Researcher: A tryptophan sits midway along a helical site on our target, a phasin domain-containing protein from Alphaproteobacteria.

The target sequence is: MTTSTPLDNVIEHATETTKAANERVREFAQIGVRKAAEGFEQISKAAQTASAELNTQLVQARDGATKASLKLLEVAKEDADAGFAAWRDLLSAKSPVEAFDISAKYWRGRLETRIAQAQDLGAFARKVADDAVRPVQERIEKFTKAA

The starting two-helix minibinder is: SNKVMRVMAGFNAAGAALVDKTAAELTIIEANAGLIGEDEAQRMKNQVKKDAYEEDESIMSDSGKKFLAAM

Modeller: Every structure and every effect on binding here is a computational judgement from a model of the interface, not a measurement.

Researcher: Binder Ala33, in the first helix, rests against target Arg126. Is Ala33→Glu predicted to bind worse than the starting baseline?

Modeller: Yes, worse. Glu33 forms a salt bridge with Arg126, binder Glu38 loses its own, and the pose shifts. A third acid near that arginine, alongside binder Glu30 and Glu38, may disturb the docking.

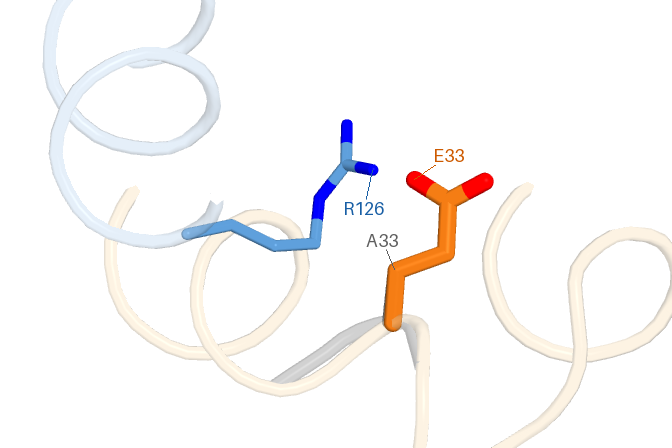
Ala33→Glu is shown beside target Arg126, with the old side chain gray, the new one orange and the target blue. Dashes in these pictures mark polar contacts in a single prediction; the text follows the consensus of the predictions, so the two can differ.

Researcher: In the binder's second helix, Met60 touches target Ala104, and Phe67 touches target Pro96, Val97 and Phe100. How would you tag Met60→Ile/Phe67→Tyr: better, worse or tie?

Modeller: Better, by prediction, so this mutant becomes the baseline. Ile60 keeps Ala104, while Tyr67 keeps Pro96 and Phe100, leaves Val97 and hydrogen-bonds to the Pro96 backbone. The stiffer isoleucine or the added hydroxyl could help, but this pair cannot separate them.

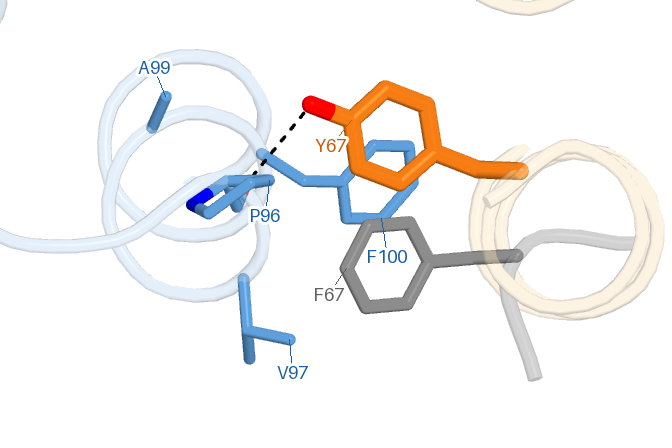
Phe67→Tyr is shown with target Pro96, Val97, Ala99 and Phe100.

Researcher: Binder Gly15, in the first helix, only grazes target Trp107. Does Gly15→Met make the binder less effective?

Modeller: No, more effective in the model, and Met15 joins the baseline. It lies against Trp107, probably giving the broad indole ring a nonpolar partner where glycine offers no side chain.

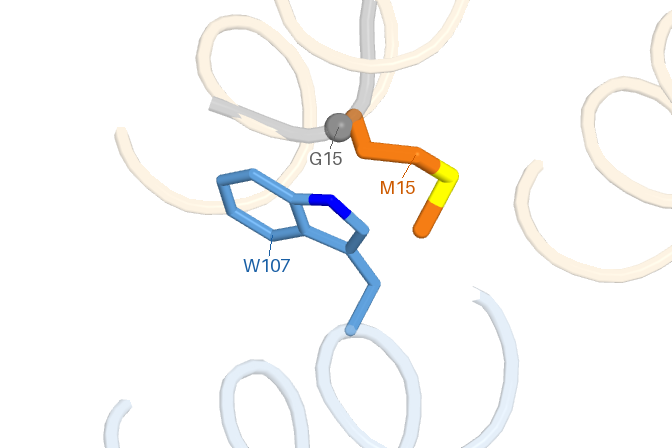
Gly15→Met is overlaid beside target Trp107.

Researcher: Binder Lys49, in the second helix, leans on target Ile115. What would you expect from Lys49→Ala?

Modeller: Expect weaker binding, likely, so Lys49 stays. Alanine hardly reaches Ile115, which suggests that lysine's long hydrocarbon stem provides useful packing.

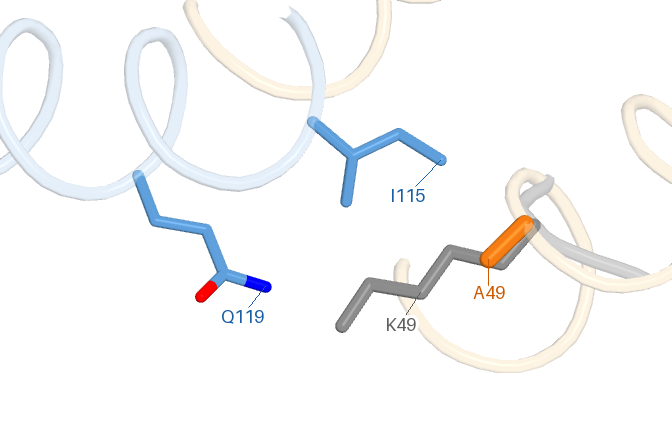
Lys49→Ala is shown with target Ile115 and Gln119.

Researcher: In this baseline, binder Ala33 only brushes target Arg126. Does Ala33→Trp tend to improve or spoil binding?

Modeller: It seems to do neither in the prediction, so alanine stays. Trp33 lies against Arg126 and binder Glu30 gains a backbone hydrogen bond with it, while binder Glu38 loses its salt bridge. Extra contact here apparently brings no net benefit.

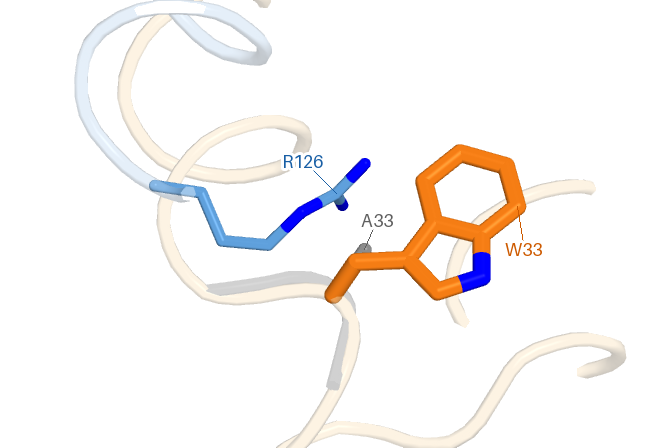
Ala33→Trp is overlaid beside target Arg126.

Researcher: Binder Asp56, in the second helix, touches target Leu111. Does Asp56→Gln tighten or loosen the modelled complex?

Modeller: Neither, and the baseline stands. Glutamine touches both Leu111 and target Arg108, so a negative charge seems unnecessary here.

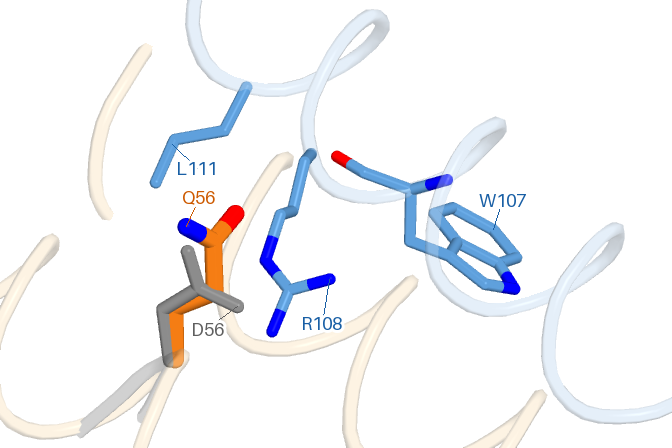
Asp56→Gln is overlaid with target Trp107, Arg108 and Leu111.

Researcher: Binder Ala23, in the first helix, sits against target Arg114. Is Ala23→Gly worse at binding than the baseline?

Modeller: No, it is predicted to be better, and Gly23 is carried forward. It only skims target Arg114 and Ala118. Removing the methyl might let the helices settle together, but the contacts do not explain the gain.

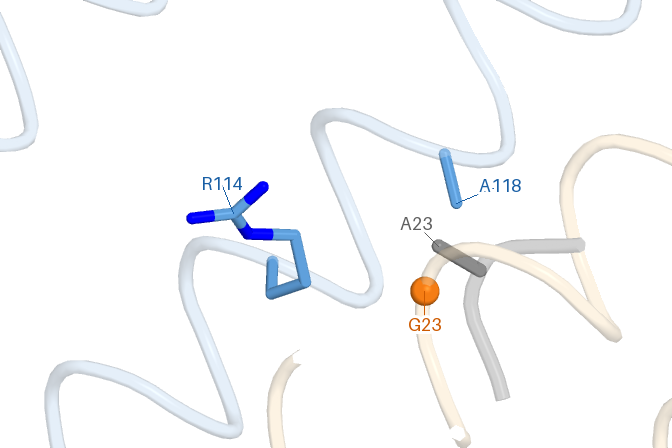
Ala23→Gly is shown with target Arg114 and Ala118.

Researcher: Binder Ala52, in the second helix, meets target Leu111. Is Ala52→Leu better, worse or a tie?

Modeller: Worse, as computed, so Ala52 stays. Leucine reaches target Ile115 as well as Leu111, but binder Val19, Thr22 and Lys49 lose touch with target Arg110, Leu111 and Ile115, respectively. The larger side chain probably crowds its neighbours off the target.

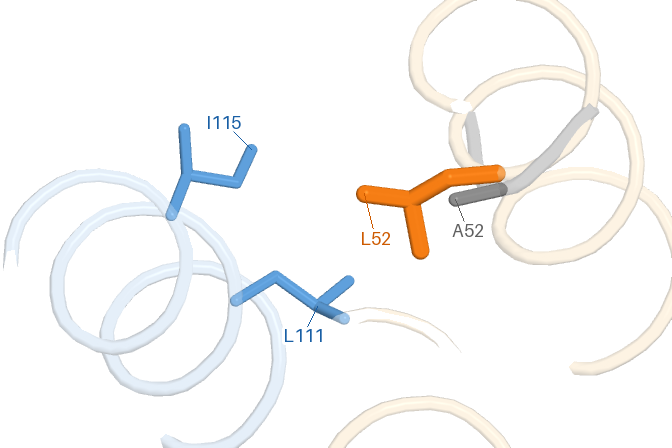
Ala52→Leu is overlaid with target Leu111 and Ile115.

Researcher: Binder Ala16, in the first helix, contacts target Trp107. Does Ala16→Ile render the binder less effective?

Modeller: No, it is modelled as equally effective, and the baseline holds. Isoleucine still meets Trp107, but the pose shifts and binder Phe11 leaves target Ala104. A methyl group appears sufficient here.

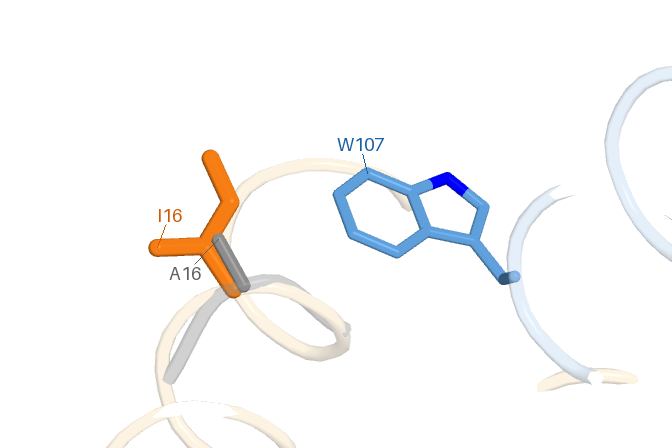
Ala16→Ile is overlaid beside target Trp107.

Researcher: Binder Tyr67 touches target Pro96 and Phe100 and hydrogen-bonds to the proline's backbone. What should we expect from Tyr67→Leu?

Modeller: Expect roughly unchanged binding, so tyrosine stays. Leucine loses the hydrogen bond but keeps both packing partners, while binder Val4 and Met71 pick up target Pro96 and Val97. Nonpolar coverage may be what counts.

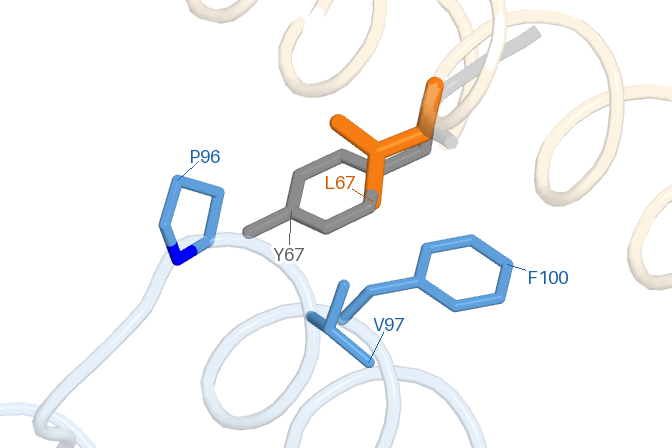
Tyr67→Leu is overlaid with target Pro96, Val97 and Phe100.

Researcher: Binder Glu38, in the second helix, forms a salt bridge with target Arg126. Would Glu38→Val improve or spoil binding?

Modeller: Neither, according to the model, and Glu38 remains. Valine makes no lasting target contact, while binder Glu30 gains a backbone hydrogen bond with Arg126. The bridge seems dispensable, perhaps because Glu30 also engages that arginine.

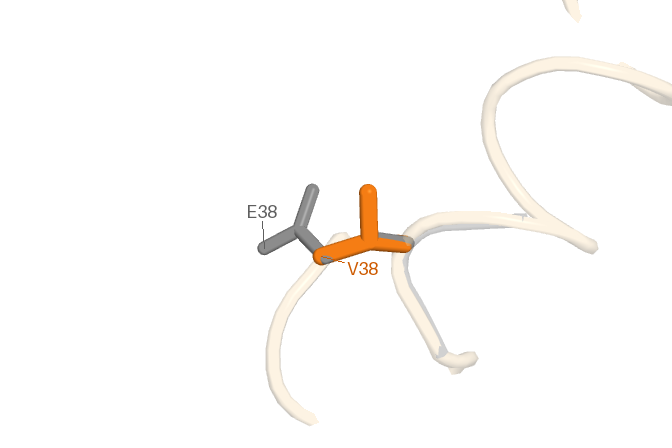
Glu38→Val is overlaid, with no target residue near enough to draw.

Researcher: Tyr67→Phe removes the binder hydroxyl from the ring that meets target Pro96 and Phe100. Does it tighten or loosen the complex?

Modeller: Neither; modelled binding is about the same, and Tyr67 stays. Phenylalanine keeps both contacts without the hydrogen bond. That points to Ile60 as the likelier source of the earlier paired gain, although the baseline has since changed.

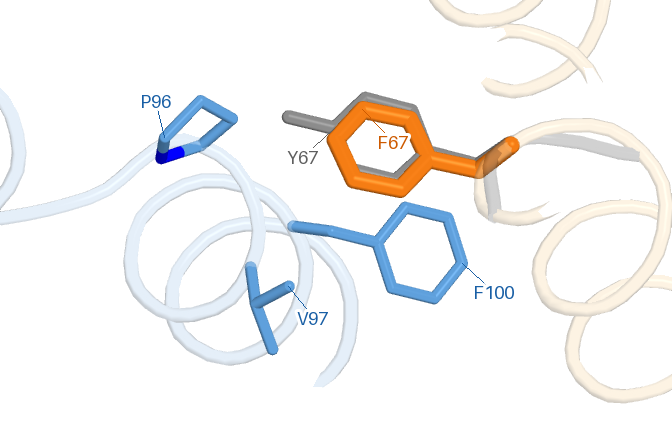
Tyr67→Phe is overlaid with target Pro96, Val97 and Phe100.

Researcher: Binder Ala9, in the first helix, has no consistent contact with the target. Does Ala9→Glu bind worse than the baseline?

Modeller: No, they are comparable in the prediction, and Ala9 is retained. Glutamate finds no target partner either, which probably explains why its charge is tolerated.

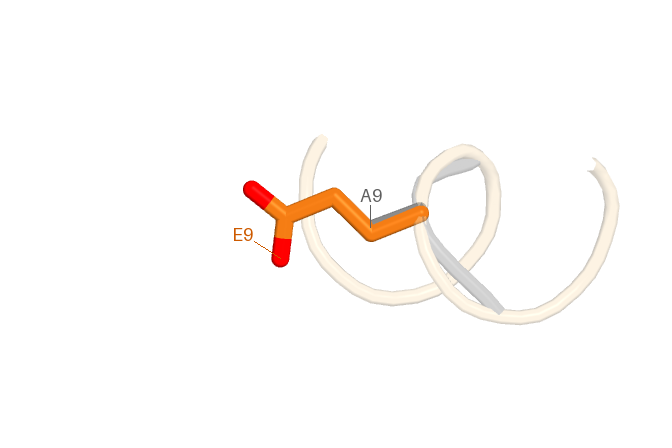
Ala9→Glu is overlaid, with no target residue close enough to show.

Researcher: Take binder Tyr67 again, against target Pro96 and Phe100. Which tag fits Tyr67→Met: better, worse or tie?

Modeller: A predicted tie, leaving the baseline alone. Methionine keeps both partners and gives up the hydrogen bond. This patch appears to accept sizeable hydrophobic side chains with or without a ring.

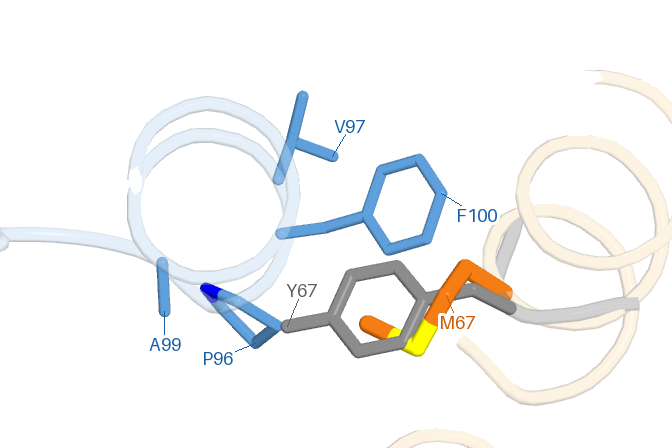
Tyr67→Met is shown with target Pro96, Val97, Ala99 and Phe100.

Researcher: Binder Met15 rests on target Trp107, and binder Ala52 on target Leu111. Does Met15→Ile/Ala52→Tyr make the binder less effective?

Modeller: Yes, far less effective by prediction, so neither substitution is kept. The mutant cannot be placed reliably on the target, leaving no contacts to interpret. Tyrosine may overcrowd position 52, as leucine seems to, and branched isoleucine may fit Trp107 poorly, but neither can be blamed alone.

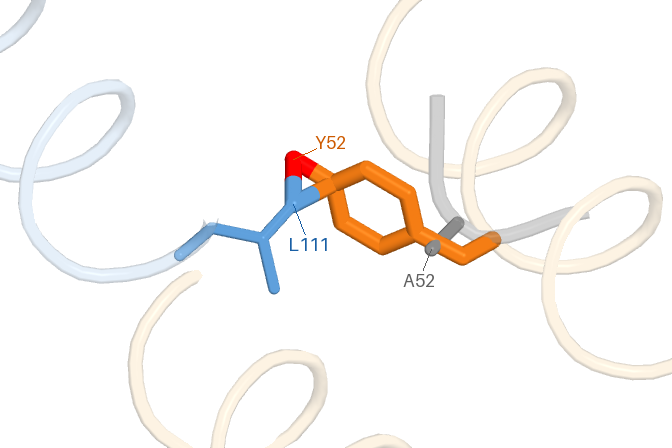
Ala52→Tyr is shown beside target Leu111.

Researcher: Binder Met8, in the first helix, lies against target Phe100. What would you expect of Met8→Gln?

Modeller: Expect much the same binding, so Met8 stays. Glutamine trades that packing for a hydrogen bond to target Ser103, and the two may be of similar value.

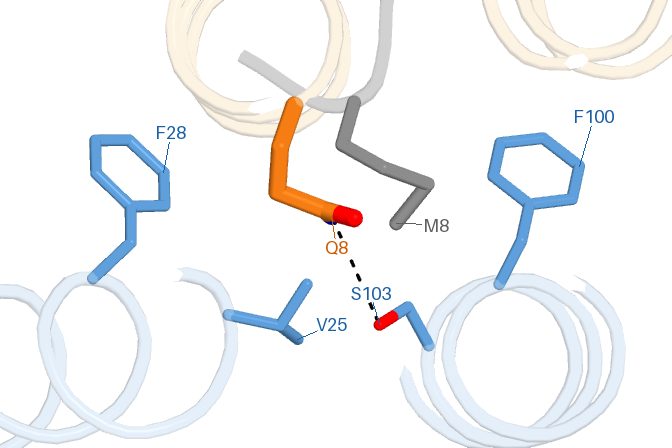
Met8→Gln is shown with target Val25, Phe28, Phe100 and Ser103.

Researcher: Binder Thr22, in the first helix, touches target Leu111. Does Thr22→Val tend to help or harm binding?

Modeller: It seems to do neither in the model, and Thr22 stays. Valine has a similar shape and keeps the Leu111 contact, so the hydroxyl probably matters little.

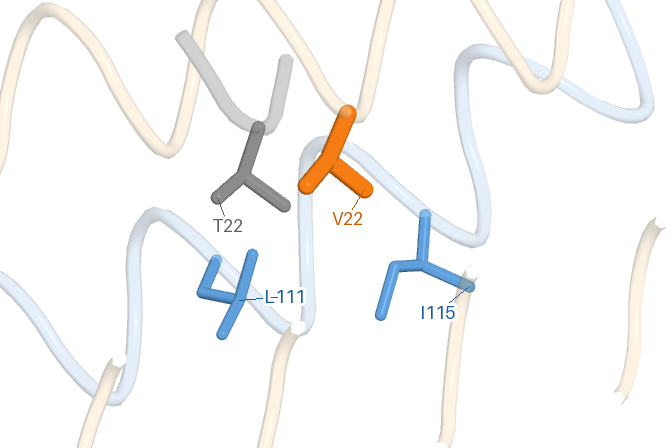
Thr22→Val is shown with target Leu111 and Ile115.

Researcher: Which design is best overall?

Modeller: Gly15→Met/Ala23→Gly/Met60→Ile/Phe67→Tyr, which has a confidently modelled interface and is predicted to bind far better than the start.

Its sequence is: SNKVMRVMAGFNAAMAALVDKTGAELTIIEANAGLIGEDEAQRMKNQVKKDAYEEDESIISDSGKKYLAAM

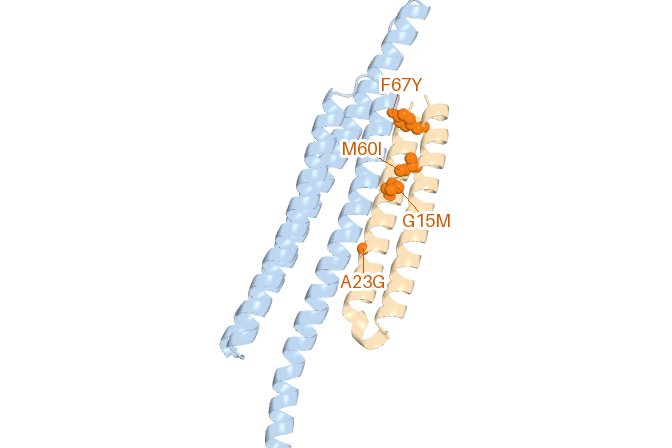
The whole final complex is shown with the target pale blue, the binder pale orange and the side chains that differ from the start as orange spheres.

Researcher: What does this target want from a binder?

Modeller: The predictions favor a fitted, largely nonpolar face along the target helix. Binder Phe11, Met15, Ala16 and Val19 gather around target Trp107, with binder Asn12 supplying a hydrogen bond. Binder Tyr53 and the long stem of Lys49 cover target Ile115. Of these, only Met15 and Lys49 show their value through single substitutions. Isoleucine is probably preferred at binder position 60, beside target Ala104, while position 67 accepts tyrosine, phenylalanine, leucine or methionine against target Pro96 and Phe100.

They also favor small binder residues at two places: glycine at 23, facing target Arg114, and alanine at 52, facing target Leu111. Binder Glu30 and Glu38 pair with target Arg126, though Glu38 is replaceable. For predicted binding, avoid adding another acid at 33, trimming Lys49 to alanine or putting bulk at 52.